The binder covers a patch of its target, a bacterial reverse transcriptase-like protein, where the exposed edge of a β-sheet runs beside a helix. Hydrophobic side chains fill the space between the two, and polar and charged ones lie farther along the helix.

Target sequence: MRVYIWSDGAAMPNGGPAGAGYVVVGMGGVHLLSSEPLGDRTNNVAEYMAVRNALRAAADAGATSAYVRMDSAVVVGHLTGASRARAEHLIQLKEEVEAQKARYPGGVRFTRISRAQNGVADELAKNGARASKALSADRRR

Starting binder, a 79-residue miniprotein: MEEERTFKVMELIAKVVEELGVIKTFSAQLEPIKEKPNYVRVRIWIDGVYYEIILKFGMSKEEIKEVLKELVKKTEEEQ

Computed backbone of the complex, before any changes:
Amino acid sequence: MRVYIWSDGAAMPNGGPAGAGYVVVGMGGVHLLSSEPLGDRTNNVAEYMAVRNALRAAADAGATSAYVRMDSAVVVGHLTGASRARAEHLIQLKEEVEAQKARYPGGVRFTRISRAQNGVADELAKNGARASKALSADRRR
Amino acid sequence: MEEERTFKVMELIAKVVEELGVIKTFSAQLEPIKEKPNYVRVRIWIDGVYYEIILKFGMSKEEIKEVLKELVKKTEEEQ
């Protein structure tokens, strides 16, 4: 089964409360969406976590090939080989994404899109970040 | 097409989830119904509580918001 994935990570601000959002469109008529709080993360970490979680969920649902759309030039550049991840924690996250990609015998393609074209994943990521902020405030009480 | 209509419903759901701003974890699975082509089955998890509902293609964002508000209210009663 081929899927189309839109993923987004949001931190508000960078290094603060973050969230992940993704949408999976299954060619077999099954469609998934998710919003998840991530705690405090940088924008790049949130983006990596979002696509890792999306690929995991889609593979668990039976996907065998994926077209992934993201609005992060940095993360798409790392995943397509156009640039190299250098920070140790981003290298580890890239390896986690590669592990999920290995579950796709039909392959995974990453394409950078504009933020305006990623609106559904963006809304879900923002909700996750707001949830992270609320959860952090509760712990300080 | 069917995929486009389903994606539109997903888009509206995502907007409502963000606008309500009270849902911590959210996921949904949508499945069109062959025998009822104007409807879609939606399996929803709100803060760990599961619901199965049926939405109609063409519902407005405000109509979807009223549905999700009711599920949020039920979820709060489960806490």

All the structures and binding outcomes here are computed predictions, with no assay behind them.

The binder's first helix lays Phe7, Met10, Ile13 and Ala14 against the hydrophobic patch. Its first strand extends the target's sheet, with Phe26, Ala28 and Leu30 pairing backbone to backbone with target Ser35, Leu33 and His31. Each round edits the best design so far, called the baseline, and is compared with it. Edits are always in the binder.

Round 1 makes Glu18Asp and Gln29Gly. Glu18, on the binder's helix, forms a salt bridge with target Arg130 but also rests against the like-charged Glu123. Gln29, on the strand, touches target Val30 and Leu32. The variant is a poorer predicted binder. Asp18 keeps both the bridge and the acidic neighbor while losing a backbone hydrogen bond to Arg130, and Gly29 hardly reaches the target. Glycine may loosen the strand, though either edit could be responsible.

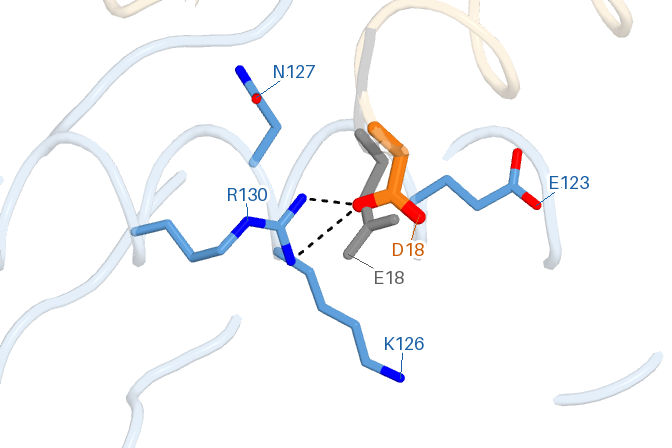
Glu18Asp near target Glu123 and Arg130, with the old side chain in gray, the new one in orange and target residues in blue. These views use one predicted model apiece and draw its polar contacts as dashes; the text follows the consensus of the predictions, so the two can differ.

Round 2 pairs Val17Phe, at a helix position touching target Asn127, with Thr25Ile, at a loop position touching target Pro37. This scores far below the baseline. Ile25 still meets Pro37, but Phe17 only grazes Asn127, and the binder loses both Glu18's salt bridge and Ile23's backbone hydrogen bond to Asn127. The ring may be too bulky here, although its effect is not isolated.

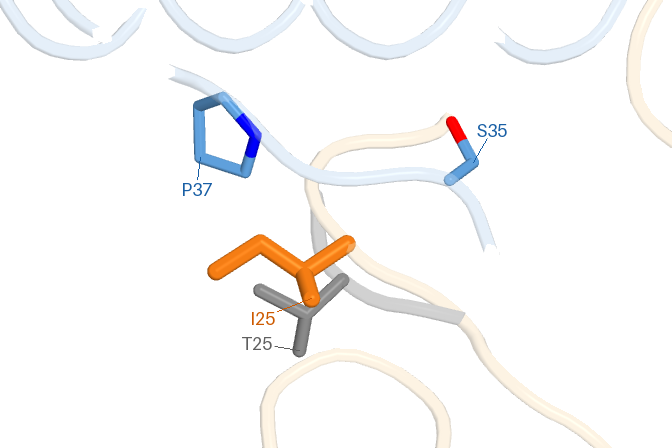
Thr25Ile beside target Ser35 and Pro37.

Round 3 tries Leu30Met in the strand, where the leucine's backbone bonds to target His31. The edit is predicted to be harmful. That bond survives, but binder Phe7 loses target Val23 and binder Ile13 loses target Leu33. Leucine's branched shape may help seat the binder's own helix.

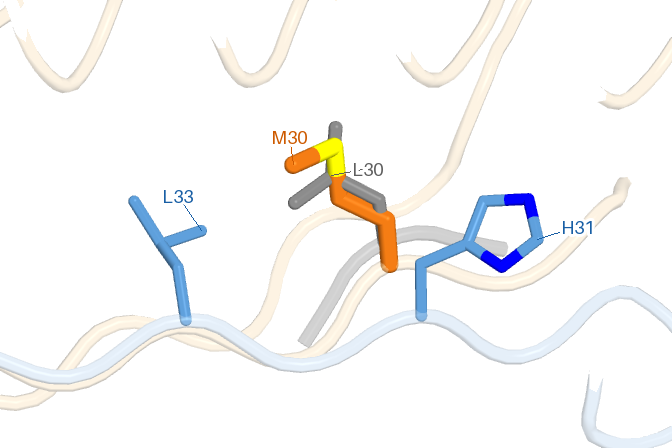
Leu30Met with target His31 and Leu33.

In round 4 the edit is Phe26Gly. The phenylalanine lies against target Leu33, and its backbone bonds to target Ser34 and Ser35. The result is a much poorer predicted binder. Gly26 retains only the Ser35 pairing, and binder Val17 parts from target Asn127. Removing the ring probably leaves a cavity and makes the start of the strand floppier.

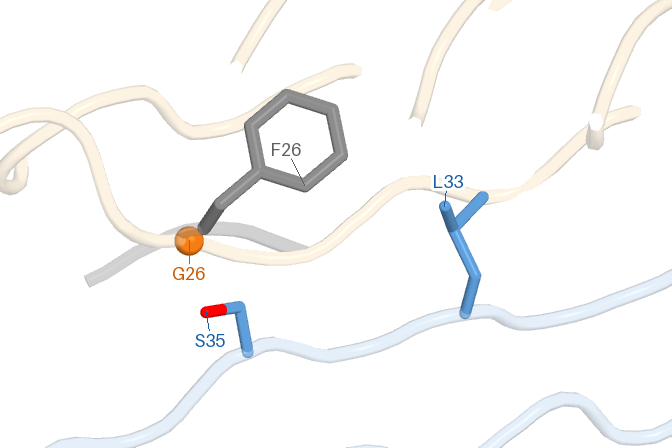
Phe26Gly next to target Leu33 and Ser35.

Round 5 makes Gly21Ala in the loop after the helix, where glycine just brushes target Asn127 and Arg130. It is predicted to be harmless, scoring about level with the baseline, which stays. The new methyl group touches Arg130, but so small a contact at the rim apparently adds little.

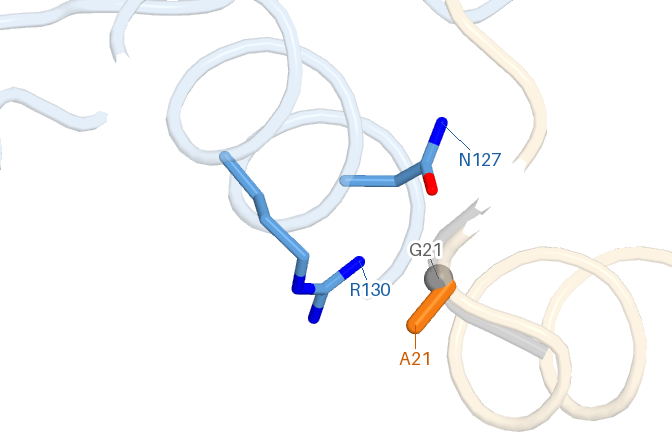
Gly21Ala near target Asn127 and Arg130.

Round 6 combines Lys24Thr and Phe26Tyr. Loop residue Lys24 lies across target Ala131 and Leu135, while Phe26 covers target Leu33. The pair scores far below the baseline. Thr24 adds target Pro37 and Tyr26 reaches target Leu124, yet binder Ile13, Val17 and Glu18 all lose contacts. The added hydroxyl may push the helix aside, though the threonine could contribute.

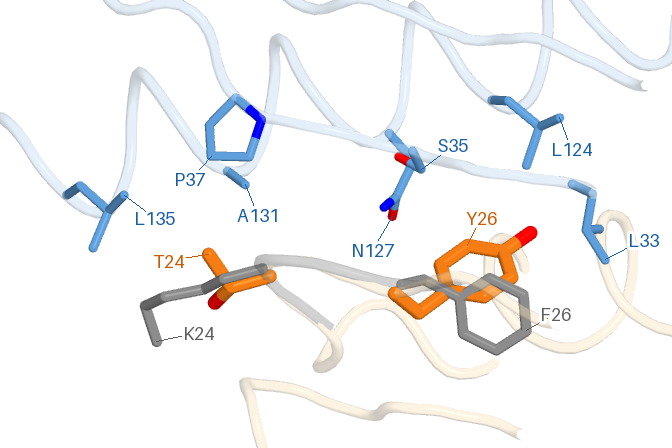
Phe26Tyr and Lys24Thr among target Leu33, Pro37, Leu124, Ala131 and Leu135.

Round 7 brings Ala14Val and Pro32Thr. Ala14 faces target Leu124 from the helix, and loop residue Pro32 skims target Gly29. Together they are predicted to be very harmful. Thr32 makes no lasting contact. Val14 touches more of the target, including Leu33, Val120 and Glu123, but binder Phe7 loses target Trp6 and Glu18's salt bridge breaks. Valine may act as a wedge, and the loop may also miss proline's stiffness.

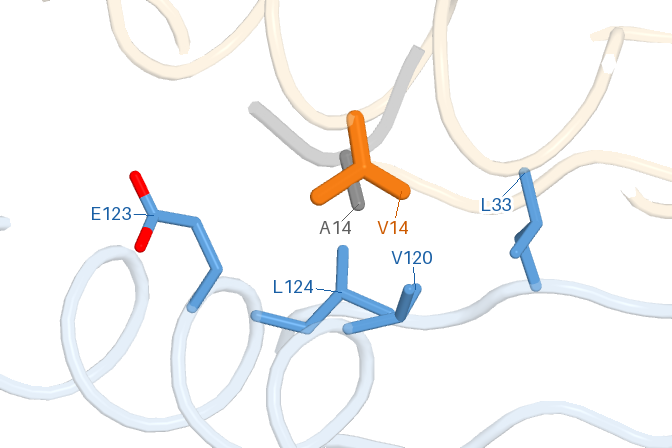
Ala14Val amid target Leu33, Val120, Glu123 and Leu124.

Round 8 tests Ala28Ile, in mid-strand, where alanine meets target Leu33 with both backbone and side chain. This is a much poorer predicted binder. Ile28 keeps both contacts, but the neighboring loop shifts, taking binder Lys24 off target Ala131 and Leu135. Isoleucine usually suits strands, so the likely trouble is lack of room.

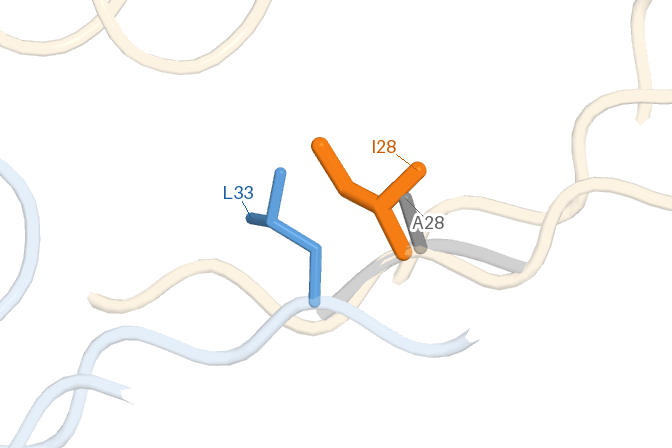
Ala28Ile against target Leu33.

Round 9 joins Phe26Tyr, at the ring covering target Leu33, to Pro32Glu, at the proline near target Gly29. The variant falls far below the baseline. Glu32 finds no steady partner, and Tyr26 reaches target Leu124 while binder Ile13 and Val17 lose their contacts. The same losses in round 6 cast suspicion on tyrosine, though it is never tested alone.

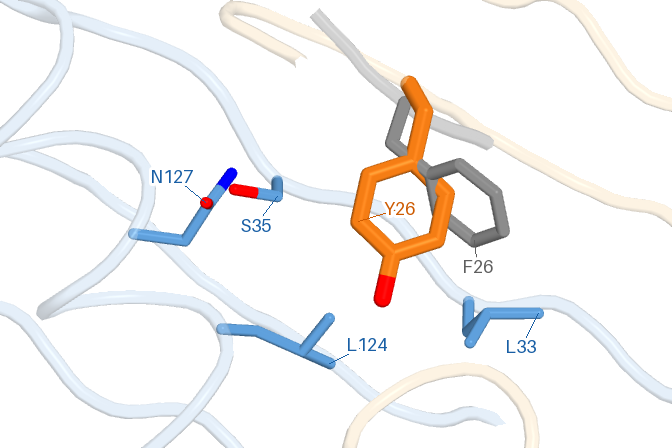
Phe26Tyr with target Leu33, Ser35, Leu124 and Asn127.

Round 10 changes two helix residues, with Phe7Ile and Met10Arg. Phe7 nestles among target Trp6, Val23, Val25 and Val120, and Met10 spans target Val23, His31, Leu32 and Leu33. The edits are predicted to be severely harmful, and no reliable bound arrangement emerges. Shrinking the ring and putting a charge into a greasy patch are both plausible causes.

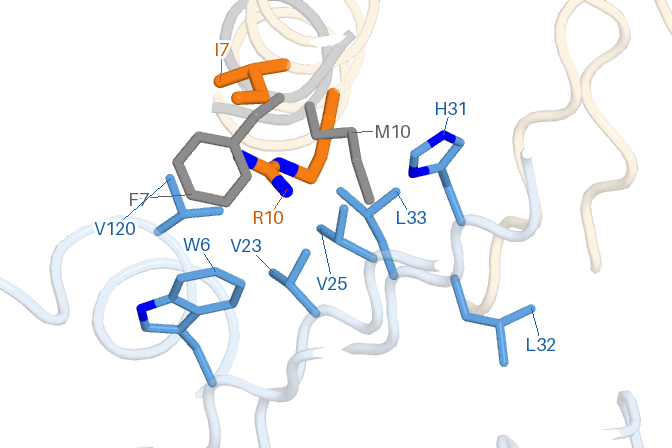
Met10Arg and Phe7Ile with target Trp6, Val23, Val25, His31, Leu33 and Val120.

Round 11 makes Ala14Asn, replacing the methyl group that touches target Leu124. It scores far below the baseline. Asn14 gains a hydrogen bond to target Glu123, but binder Phe7 loses target Trp6 and Val23, and binder Glu11 loses target Val120. As with valine, a larger side chain seems to lift the helix, and the new bond does not make up for it.

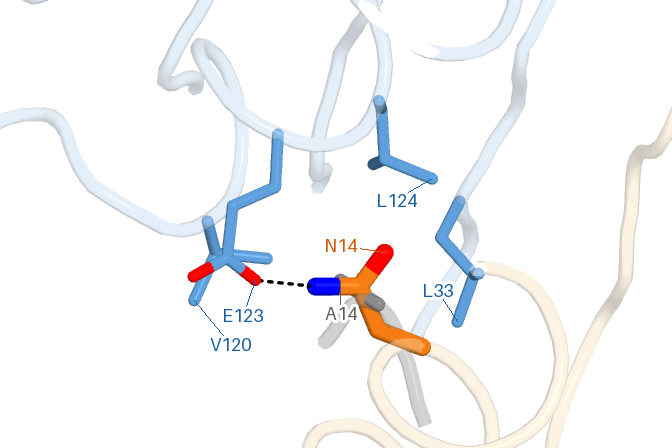
Ala14Asn near target Leu33, Val120, Glu123 and Leu124.

Round 12 tries Glu18Gln, at the acid that bridges to target Arg130 while sitting close to target Glu123. The variant is a better predicted binder and becomes the baseline. Gln18 hydrogen-bonds to Arg130 and to the backbone of target Asn127, and touches Glu123 and Lys126 on the same helix. A neutral amide probably removes the repulsion while keeping a link to the arginine. That fits round 1, where aspartate kept the charge.

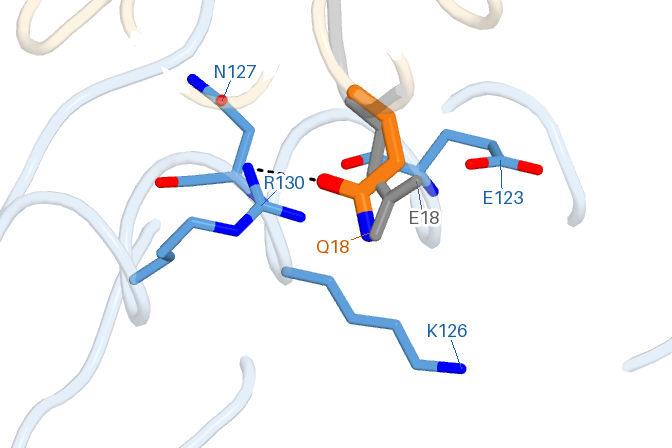
Glu18Gln among target Glu123, Lys126, Asn127 and Arg130.

Round 13 makes Lys15Arg and Gln29Arg. Lys15, on the helix, scarcely reaches target Glu123, and Gln29 leans on target Leu32. The score is essentially unchanged, so neither edit is kept. Each arginine makes the same contact as its predecessor, suggesting that these positions are exposed enough to take a long, charged side chain.

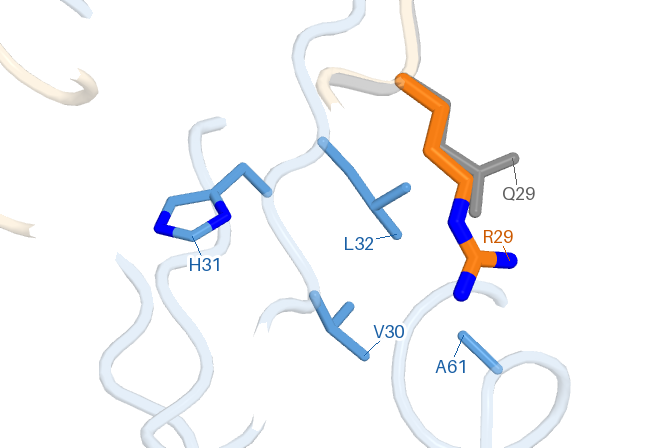
Gln29Arg beside target Val30, His31 and Leu32.

Round 14 edits strand neighbors, with Ser27Ala and Ala28Ile. Ser27 touches target Ser34, and Ala28 pairs with target Leu33. The design is a far poorer predicted binder, and the model cannot place it on the target with confidence. Ile28 was costly by itself in round 8, so crowding may be enough to explain this, leaving the effect of Ala27 unknown.

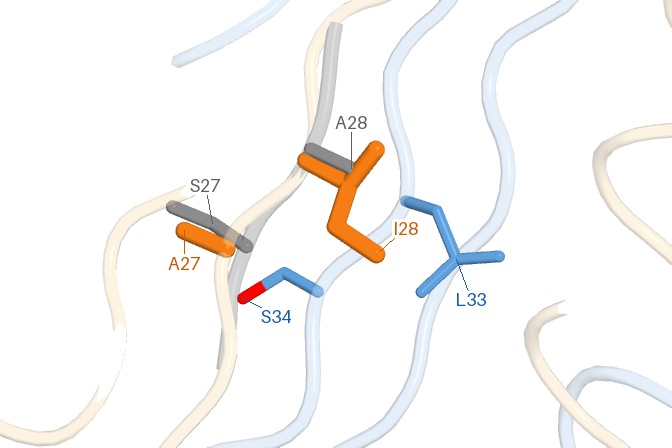
Ala28Ile and Ser27Ala with target Leu33 and Ser34.

Round 15 combines Thr6Ala and Gln18Ser. Thr6, on the helix, touches target His31, while Gln18 bonds to target Asn127 and Arg130. The pair scores above the baseline, and both edits carry forward. Ala6 still meets His31, and Ser18 keeps a hydrogen bond to Arg130 and contact with target Glu123, giving up the rest. The contacts do not explain the gain. Alanine may steady the helix and serine remains uncharged, but neither can be credited alone.

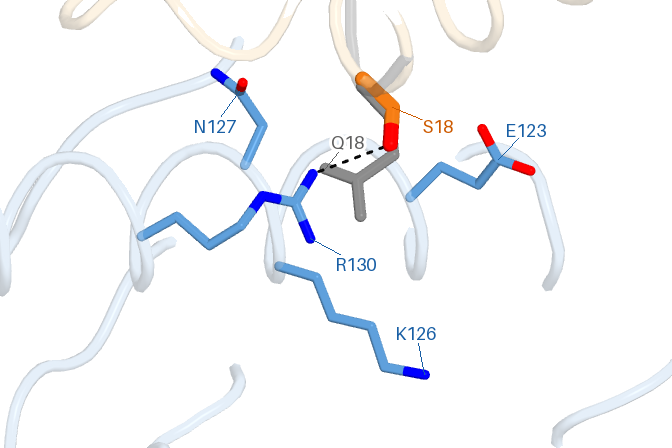
Gln18Ser with target Glu123, Lys126, Asn127 and Arg130.

Round 16 makes Phe7Gln and Ala28Ser. Phe7 fills the hydrophobic site around target Trp6 and Val120, and Ala28's methyl group touches target Leu33. The combination is predicted to be very harmful. Gln7 only brushes target Trp6 and Val25, while Ser28 keeps just its backbone pairing. Both put polar groups against nonpolar surface, which probably costs hydration without offering good hydrogen bonds in return.

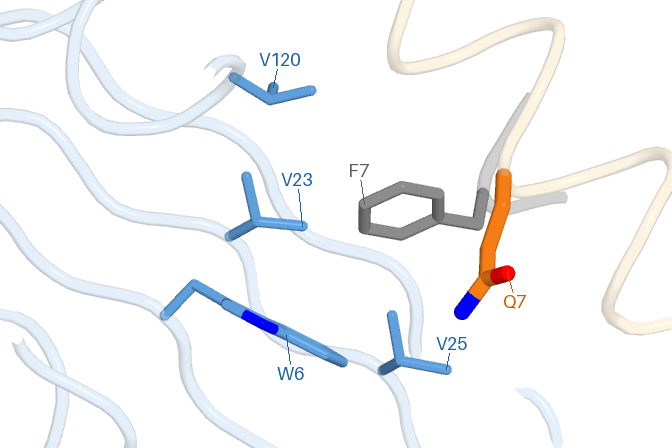
Phe7Gln near target Trp6, Val23, Val25 and Val120.

In round 17 the edits are Ile23Thr and Leu30Gln. Both old residues bond through their backbones, Ile23 from the loop to target Asn127 and Leu30 to target His31. The variant scores far below the baseline. Gln30 keeps its bond and adds side-chain contact with His31, but Thr23 loses its own bond, and binder Lys24 leaves target Ala131 and Leu135. Either hydrophobic side chain may have been supporting the binder's fold.

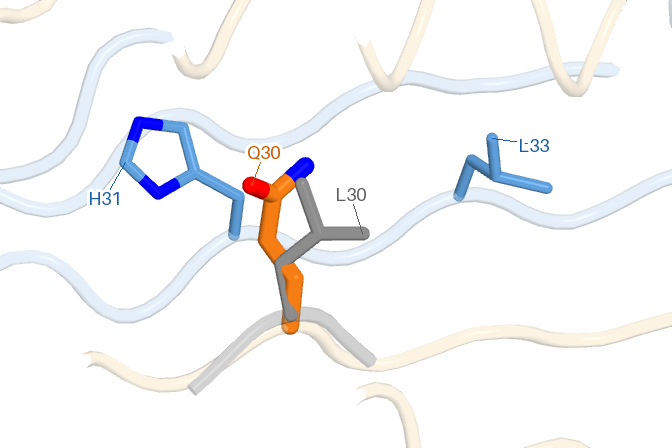
Leu30Gln alongside target His31 and Leu33.

Round 18 makes Leu30Ser alone, at the strand position paired with target His31. This yields a much poorer predicted binder. The pairing persists, but binder Ala28 loses its side-chain contact with target Leu33. Methionine, glutamine and serine all preserve the backbone bond, so leucine's value probably lies in how it fills the space around it.

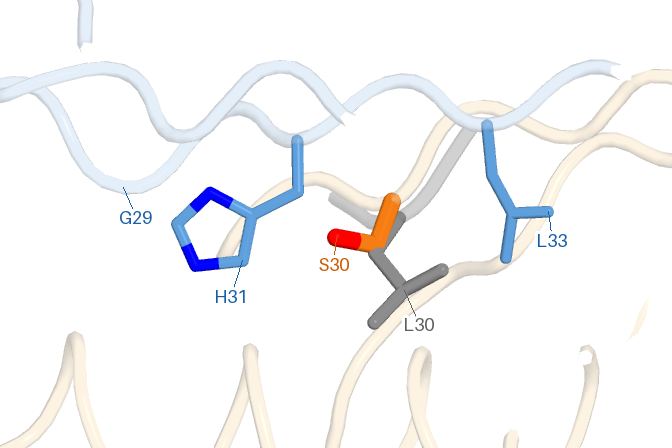
Leu30Ser near target Gly29, His31 and Leu33.

Round 19 tries Ile13Tyr and Ala14Lys, at helix positions that touch target Leu33 and Leu124, respectively. The edits are predicted to be severely harmful, leaving no trustworthy model of the complex. Lysine is large and charged at a site where valine and asparagine already appear cramped, and tyrosine may add to the crowding.

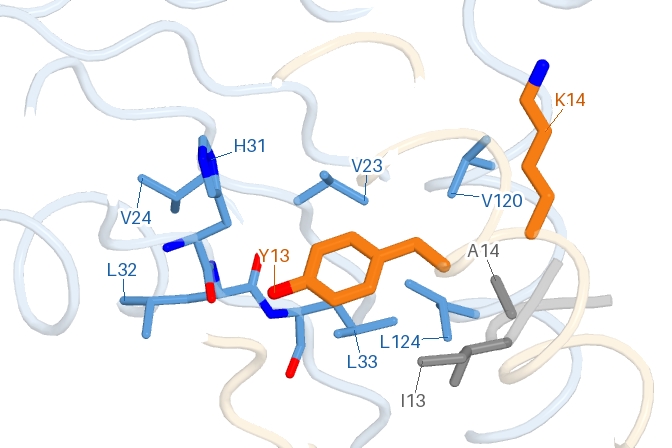
Ile13Tyr and Ala14Lys, with the variant laid onto the earlier design's pose, near target Val23, Leu33, Val120 and Leu124.

The best design overall comes from round 15. It differs from the start by Thr6Ala and Glu18Ser, is a better predicted binder, and has a confidently modelled interface.

Final binder: MEEERAFKVMELIAKVVSELGVIKTFSAQLEPIKEKPNYVRVRIWIDGVYYEIILKFGMSKEEIKEVLKELVKKTEEEQ

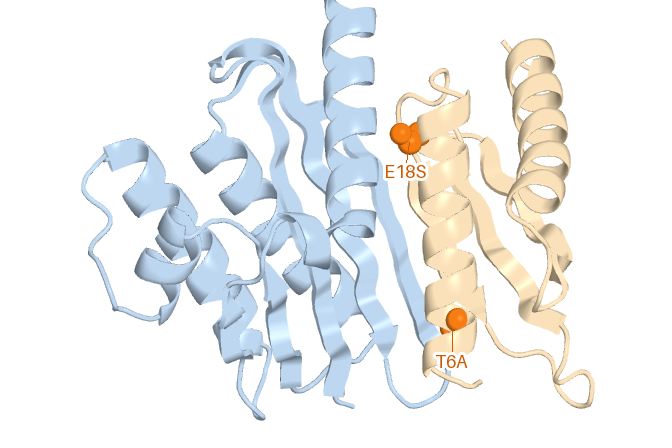
The whole final complex, with the target in pale blue, the binder in pale orange and the side chains that differ from the start as orange spheres.

For this target, the predictions favor a strand paired with its His31, Leu33 and Ser35, and a helix seated closely on the adjoining hydrophobic patch. On the binder's strand, that means an aromatic ring at Phe26, a small nonpolar residue at Ala28 and a branched hydrophobic one at Leu30, each backed by a single edit. On the helix, Ala14 is best left small opposite target Leu124. Phe7, Met10 and Ile13 supply the remaining hydrophobic cover, and Val17 and the Ile23 and Lys24 loop meet the target's helix, though these are only ever changed in pairs.

At binder position 18, the predictions favor a neutral polar side chain, such as glutamine or serine, that can bond to target Arg130 without bringing an acid near target Glu123. Rim positions 15, 21 and 29 tolerate alanine at 21 and arginine at the other two, with no predicted gain. Avoid extra bulk at 14 and 28, glycine in the paired strand, and polar or charged groups in the hydrophobic patch. A new contact is worth little in these models if making it displaces the ones around it.